# A nanobody against the molybdopterin synthase sulfur carrier subunit

The target is the bacterial molybdopterin synthase sulfur carrier subunit: MKIKLRFFGQLRDLTKRDEIELEVQNKTTVGDLIWLVGERFPQLREHLKVVSFAVDNEYATKDSELKDGNEVGLLPPISGGSHG

The starting nanobody, numbered sequentially rather than by an antibody scheme: QVQLQESGGGLVQAGGSLRLSCAASGIDLKNNIMAWYRQTPGKQRERIAIIFISGRITYVDSVKGRFTISRDDAKNTMYLQMNSLIPEDTAVYYCNLVQFTRFGMEEFWGRGTQVTVSS

Structure prediction before any mutation:
């Protein structure tokens, strides 16, 4: 099945993309997808520790099963540009 | 505190079999992503088998058909059954767990167990 993955905030800068399309197996969960993102984009791994996940504009959990054509957003914390 | 402890490594002749175990404490293996990695000196650590949250299992081509990853949720332990071993399988084997928190994921590693396959 095909999933549209959208990058927000600093994730766009790190990937140099607003979105990509991924083909994943049936019954893939949100958690599985995020792991696959970390493999495809190793530079994101530390950021993936603190992002929220949305499926079709609703917050999702790791166990949420994806459906063909779902749009998954990777949402960094609102204060993601601030460092101490 | 999360701990992963590998066991079952050792010396084995080519063609032989070993079963590696990874016992977890401080975290449940169920509903998390689990993998076996291996590393030879001077090379990058290679993921050889993974169990996804969905239950899907994948292997790299070099071990497919010879190695079997599994999980026993009651014992909170992951296994790697390694059959038809060849000298190229000689490496330190690590178990890996990816836990998802409310807002992301965290990765844990075991200390590794040596597997040596003699010709």
């Amino acid at each position: 099945m095909k999933i549209k993955l959208r990058f927000f905030g600093q994730l766009r800068d790190l990937t140099k993309r607003d979105e990509i399309e991924l083909e994943v197996q049936n019954k893939t969960t949100v958690g599985d997808l995020i792991w696959l993102v970390g493999e495809r984009f190793p530079q994101l791994r530390e950021h993936l520790k603190v992002v929220s996940f949305a499926v079709d504009n609703e917050y999702a959990t790791k166990d949420s099963e994806l459906k063909d054509g779902n749009e998954v957003g990777l949402l960094p914390p609102i204060s993601g540009g601030s460092h101490g | 505190q999360v701990q992963l402890q590998e066991s079952g490594g050792g010396l084995v002749q080519a063609g032989g079999s070993l079963r590696l175990s990874c016992a977890a404490s401080g975290i449940d293996l169920k509903n998390n992503i689990m993998a076996w990695y291996r590393q030879t000196p001077g090379k990058q650590r290679e993921r050889i088998a993974i169990i996804f949250i969905s239950g899907r299992i994948t292997y790299v081509d070099s071990v497919k058909g010879r190695f079997t990853i599994s999980r026993d949720d009651a014992k909170n332990t992951m296994y790697l059954q390694m059959n038809s071993l060849i000298p190229e399988d000689t490496a330190v084997y690590y178990c890996n767990l990816v836990q998802f928190t409310r807002f992301g994921m965290e990765e844990f590693w075991g200390r590794g167990t040596q597997v040596t396959v003699s010709s």

All structures and binding effects here are computed, not measured.

## CDR2 and CDR3 at the target surface

Binder S54, in CDR2, hydrogen-bonds to target D32 through both backbone and side chain. Could S54I give the binder a tighter hold on the target?

Result: No, the predicted hold is looser, and the design has no reliable placement. Isoleucine probably costs the hydroxyl bond and puts a greasy branch beside a carboxylate.

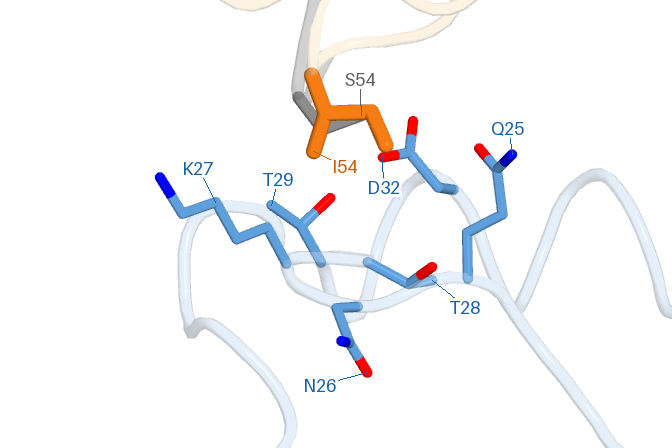
S54I near target D32 and T29, with the old side chain gray, the new one orange and target residues blue. Throughout, dashed lines are the polar contacts of just the one model drawn; the description keeps to bonds found in a majority of the models.

Binder F52, in CDR2, rests on target D32, W35 and L36, while G104, in CDR3, grazes L48 through V51 and F53. Does F52I+G104R improve binding, or is it a liability?

Result: It is a predicted liability, leaving the binding geometry uncertain. Losing the aromatic ring or crowding the glycine site could each be responsible.

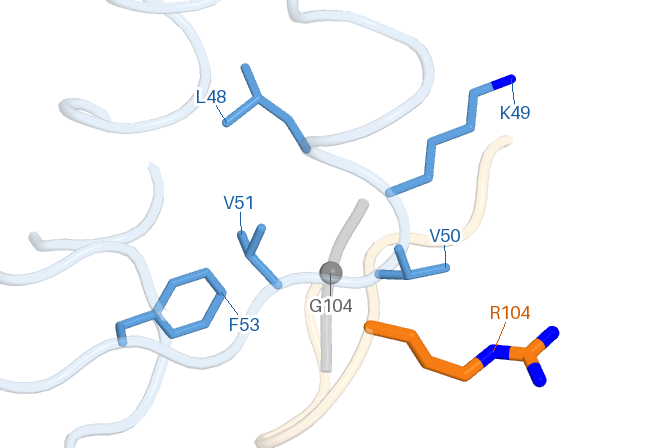
G104R beside target L48, K49, V50, V51 and F53.

Binder F100, in CDR3, lies against target G31, I34 and K62. How does F100Y fare compared with the parent, the best design so far?

Result: It is predicted to fare worse, and no convincing complex emerges. The added hydroxyl may lack room or a polar partner in this largely nonpolar spot.

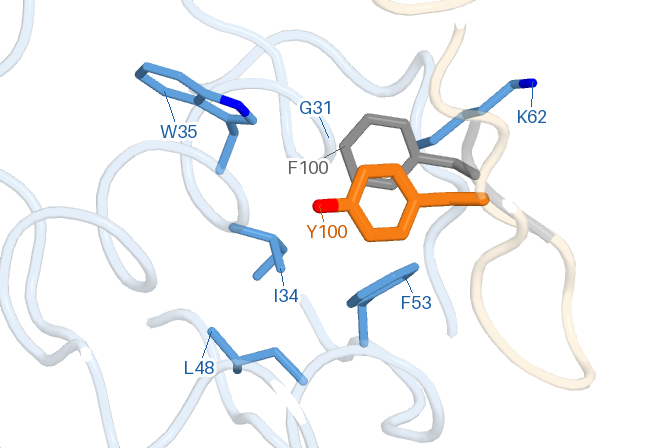
F100Y among target G31, I34, F53 and K62.

## Around target K62 and D32

Binder N31, in CDR1, hydrogen-bonds through its backbone to target K62. Should N31G go into the affinity-maturation round?

Result: Yes, it seems to boost predicted binding, and this design becomes the parent. The backbone bond survives, although neighboring binder N32 loses its own bond to K62. The contacts do not explain the gain; glycine may let the loop adopt a more comfortable shape.

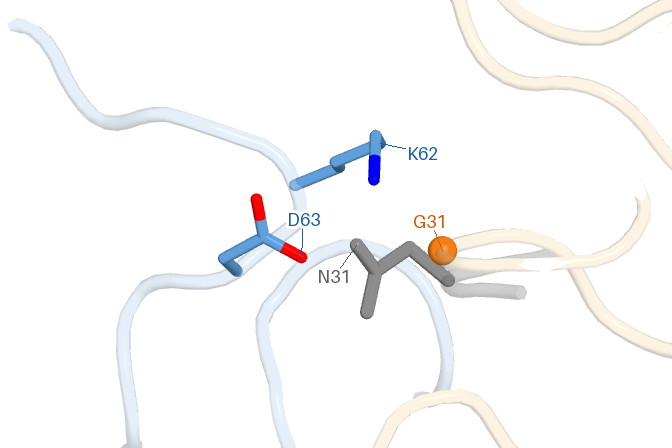
N31G near target K62 and D63.

Binder I53, in CDR2, nestles against target T29, G31 and K62 and makes a backbone hydrogen bond to D32. Binder G104 now pairs backbone to backbone with target V51. Does binding rise after I53Y+G104D?

Result: No, predicted binding falls sharply, with no dependable docking. Tyrosine may be too bulky and aspartate may disturb the backbone pairing, but this design cannot separate the effects.

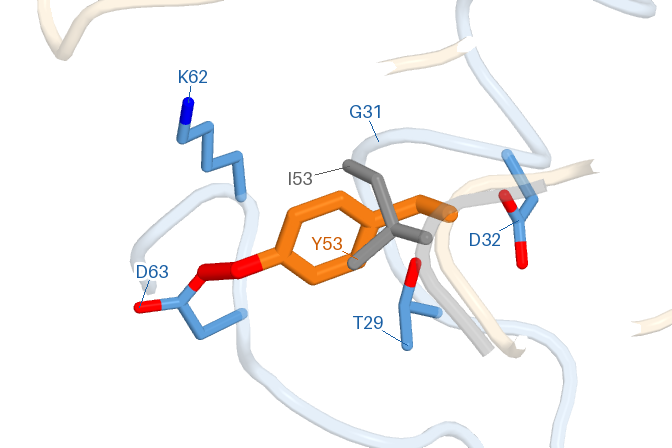
I53Y near target T29, G31, D32 and K62.

In this parent, binder F52 leans on target D32 and W35. Would F52H be a step backward?

Result: Yes, modelled binding worsens greatly, and the nanobody's position becomes uncertain. Histidine is aromatic but smaller and more polar, which suggests that the site needs a broad hydrophobic face.

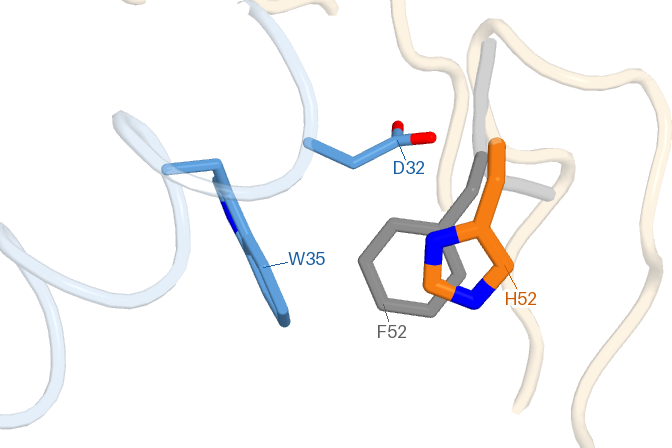
F52H beside target D32 and W35.

## The CDR3 edge and the target's W35 helix

Binder R102, in CDR3, lies against target Y59. Could R102Y tighten the hold?

Result: No, the predicted hold stays similar, and the parent is kept. Tyrosine leaves Y59 and only brushes target V51 and S52, so the arginine's contact seems dispensable.

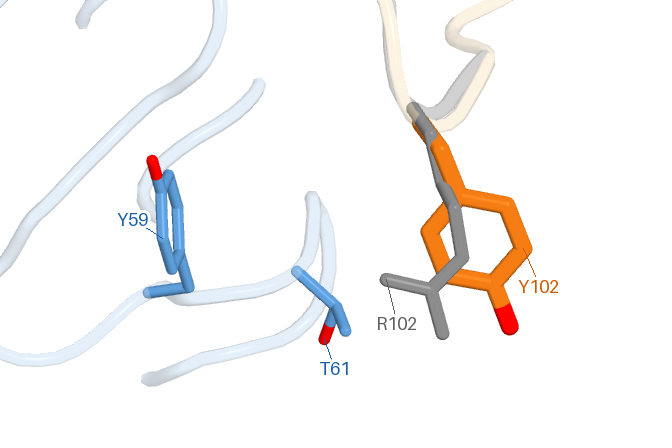
R102Y near target Y59 and T61.

Binder I33, in CDR1, presses on target W35. Does I33W improve binding, or is it a liability?

Result: It is a severe predicted liability, yielding no trustworthy complex. Binder I50 and F52 also gather around W35 in the starting model, so there is probably little room for a much larger side chain.

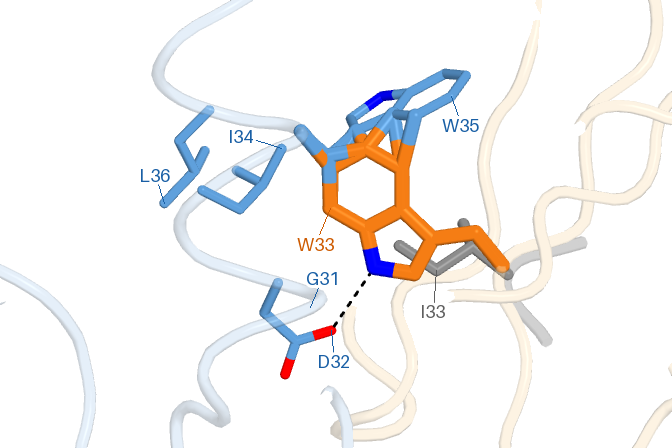
I33W beside target W35, I34 and D32.

Binder I53 still fits against target T29, G31 and K62, with its backbone bonded to D32. How does I53N fare against the parent?

Result: It fares far worse in the prediction and cannot be placed reliably. Asparagine is close to isoleucine in size, so hydrophobic character and branched shape probably matter here.

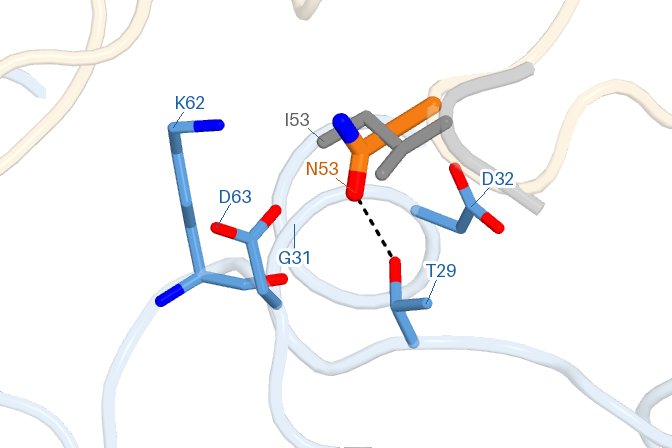
I53N near target T29, G31, D32 and K62.

## CDR3 and its partners across the interface

Binder S54 hydrogen-bonds to target D32, and the backbone of binder F103, in CDR3, pairs with that of target V50 and V51. Should S54N+F103I go into affinity maturation?

Result: No, it seems to undermine predicted binding, and the docking is unresolved. Asparagine may miss serine's short bonding geometry, or isoleucine may reshape CDR3; neither can be singled out.

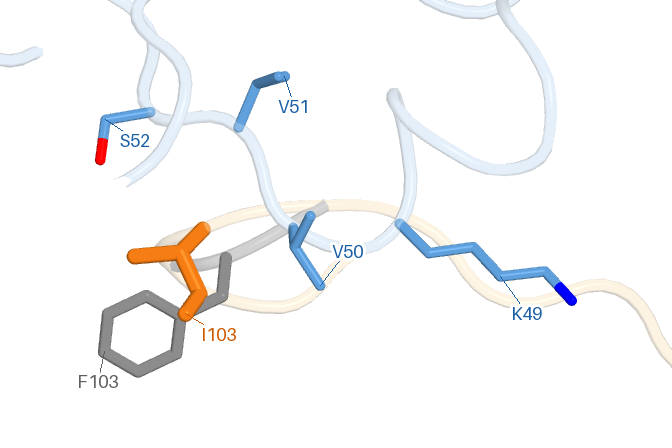
F103I beside target K49, V50, V51 and S52.

Binder V98, at the base of CDR3, contacts target W35. Does binding rise after V98A?

Result: Yes, computed binding rises, and V98A joins N31G in the parent. Alanine hardly reaches W35, but binder M105 now settles against that ring and gives up its packing with target L48. Trimming the valine may make room for the flexible methionine.

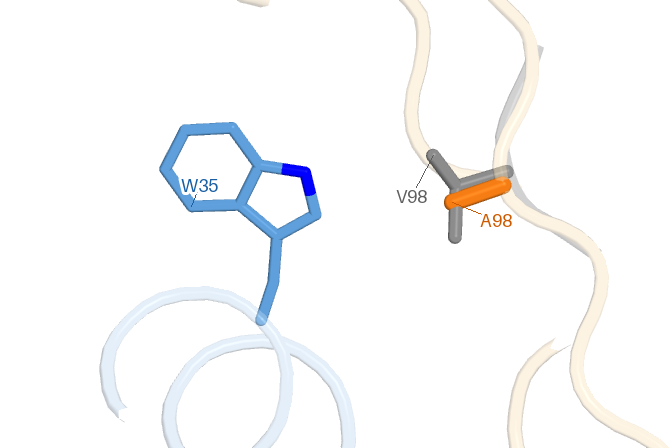
V98A beside target W35.

Binder F52 covers target D32, W35 and L36. Binder M105, in CDR3, touches W35 and pairs its backbone with L48. Would F52I+M105D be a step backward?

Result: Yes, predicted binding worsens greatly, with no credible arrangement of the complex. Both substitutions remove nonpolar surface from around W35, and aspartate adds a charge there, though their separate costs are unknown.

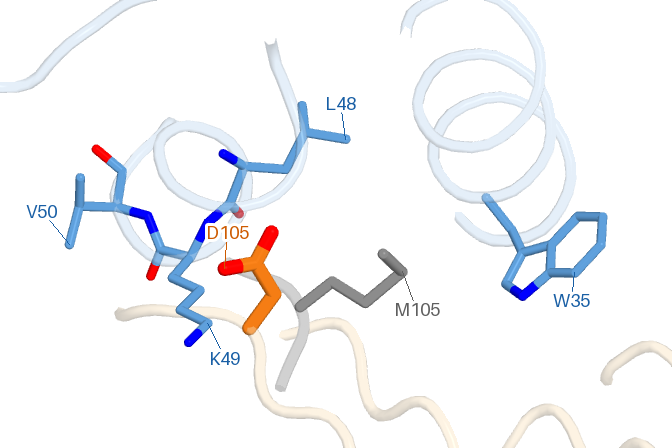
M105D, laid onto the earlier design's pose, near target W35, L48, K49 and V50.

Binder I53 keeps its contacts with target T29, G31, D32 and K62, while G104 skims L48 through V51 and F53. Could I53M+G104A give a tighter hold?

Result: No, the modelled hold is far looser, and the binding mode is undefined. Both substitutions are nonpolar, so shape may be the problem: methionine lacks isoleucine's branch, and alanine restricts the backbone. Either could account for the loss.

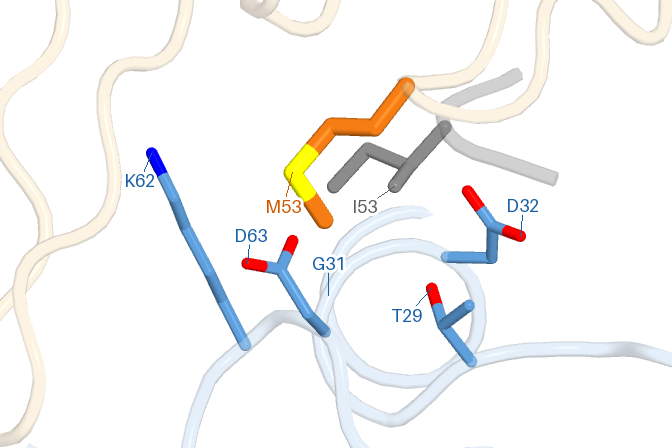
I53M near target T29, G31, D32 and K62.

Binder G104 sits in light contact with that same target stretch, L48 through V51, and with F53. Does G104D alone improve binding, or is it a liability?

Result: It is a major predicted liability, again without a reliable complex. This isolates a cost at position 104. Since the designs carrying arginine or alanine here also lose ground, limited space or a need for glycine's flexibility is a likelier explanation than charge alone.

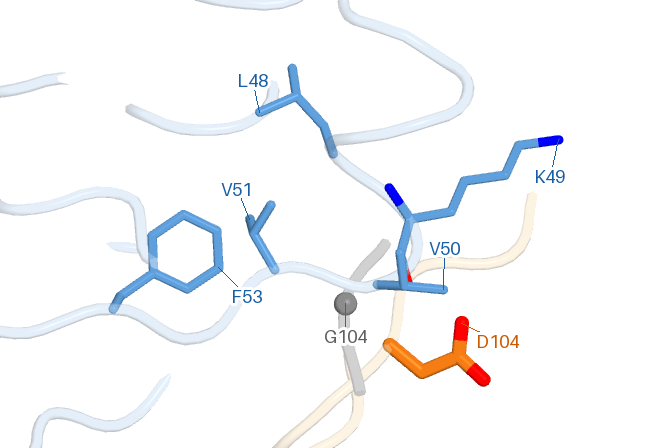
G104D beside target L48, K49, V50, V51 and F53.

## The Q25 rim and the face around I34 and W35

Binder R56, in CDR2, lies along target Q25 and hydrogen-bonds to it and to the N26 backbone. Binder F100 contacts target G31, I34 and K62. How does R56L+F100V fare against the parent?

Result: It is predicted to fare better, and both substitutions are carried forward. L56 keeps the Q25 packing without the hydrogen bonds, while V100 retains phenylalanine's partners and adds target F53. Binder R102 gains a backbone bond to target S52 as F103 loses its pairing with V50 and V51. A compact valine may let CDR3 reseat, but neither substitution is tested alone.

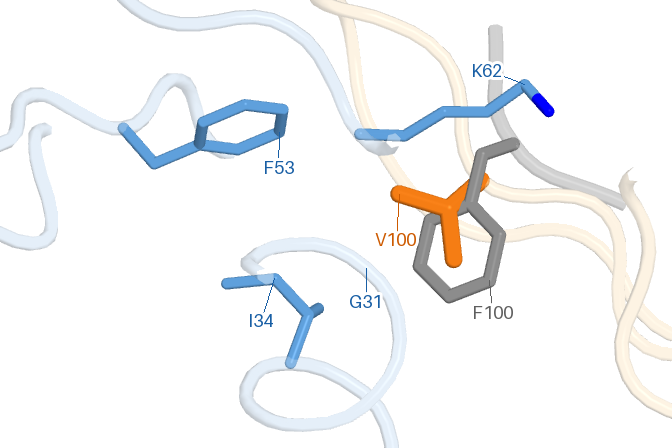
F100V among target G31, I34, F53 and K62.

Binder I33 remains against target W35. Should I33R go into affinity maturation?

Result: No, it seems to undermine predicted binding severely, and no well-defined complex forms in the model. Like tryptophan, arginine is probably too large, and it also brings a charge into a hydrophobic cluster.

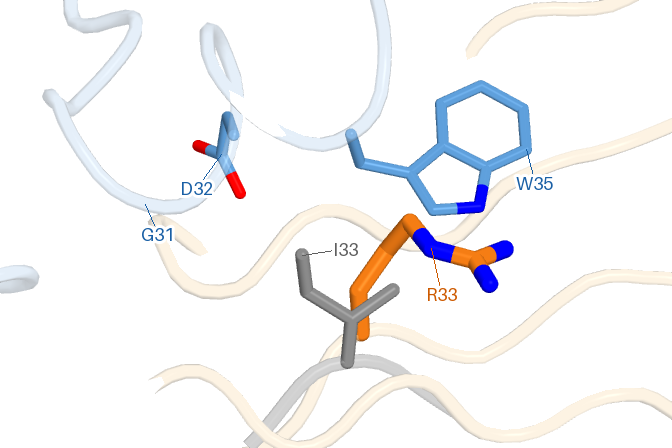
I33R near target G31, D32 and W35.

Binder L56 rests on target Q25. Does binding rise after L56Q?

Result: No, predicted binding stays about flat, and the parent keeps leucine. Glutamine retains the packing and restores hydrogen bonds to Q25 and the N26 backbone, while binder I53 gains packing against target D32. The restored bonds may add little because water competes for them at the rim.

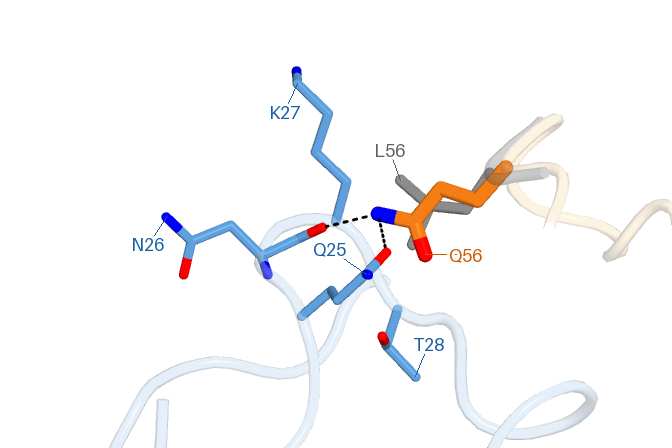
L56Q beside target Q25, N26, K27 and T28.

## What this target wants from a binder

The best design overall carries N31G+R56L+V98A+F100V. Its predicted binding is far better than that of the start, although confidence in the modelled interface is only moderate.

Its sequence: QVQLQESGGGLVQAGGSLRLSCAASGIDLKGNIMAWYRQTPGKQRERIAIIFISGLITYVDSVKGRFTISRDDAKNTMYLQMNSLIPEDTAVYYCNLAQVTRFGMEEFWGRGTQVTVSS

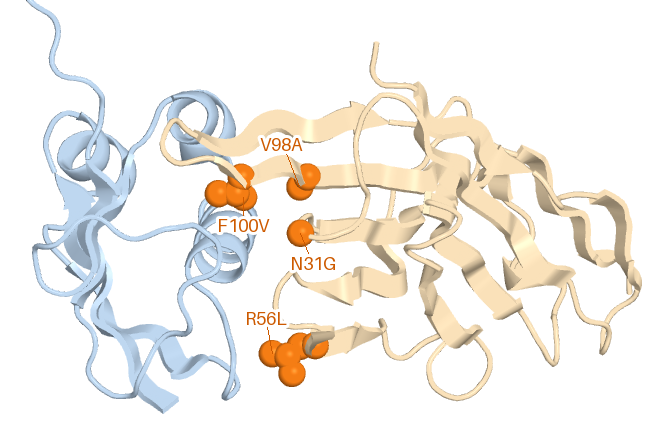
The final complex, with the target pale blue, the binder pale orange and side chains that differ from the start as orange spheres.

The predictions favor a close-fitting nonpolar cluster around target W35, built from binder I33, I50, F52 and M105 together with framework R47. They favor a compact hydrophobe at binder position 33, phenylalanine at 52 and a small residue at 98, which appears to leave room for M105. Near target G31, D32 and K62, the preferred binder residues are isoleucine at 53, serine at 54 for its hydrogen bonding, and glycine at 31. Valine at 100, accepted together with L56, suits the patch around target I34 and F53.

In CDR3, the models favor glycine at 104, with binder R102, G104 and M105 making backbone bonds to target S52, V51 and L48, respectively. Salt bridges from binder R47 to target E39 and from binder E107 to target R45 complete the modelled interface, though neither is tested by substitution. Binder positions 56 and 102 appear more tolerant.

The predictions argue against bulk or charge at binder position 33, polar replacements at 52 and 53, a hydrophobe at 54, tyrosine at 100 and side chains at 104, particularly aspartate. Every predicted gain comes from smaller side chains, with the hydrophobic contacts of I33, F52 and I53 left in place.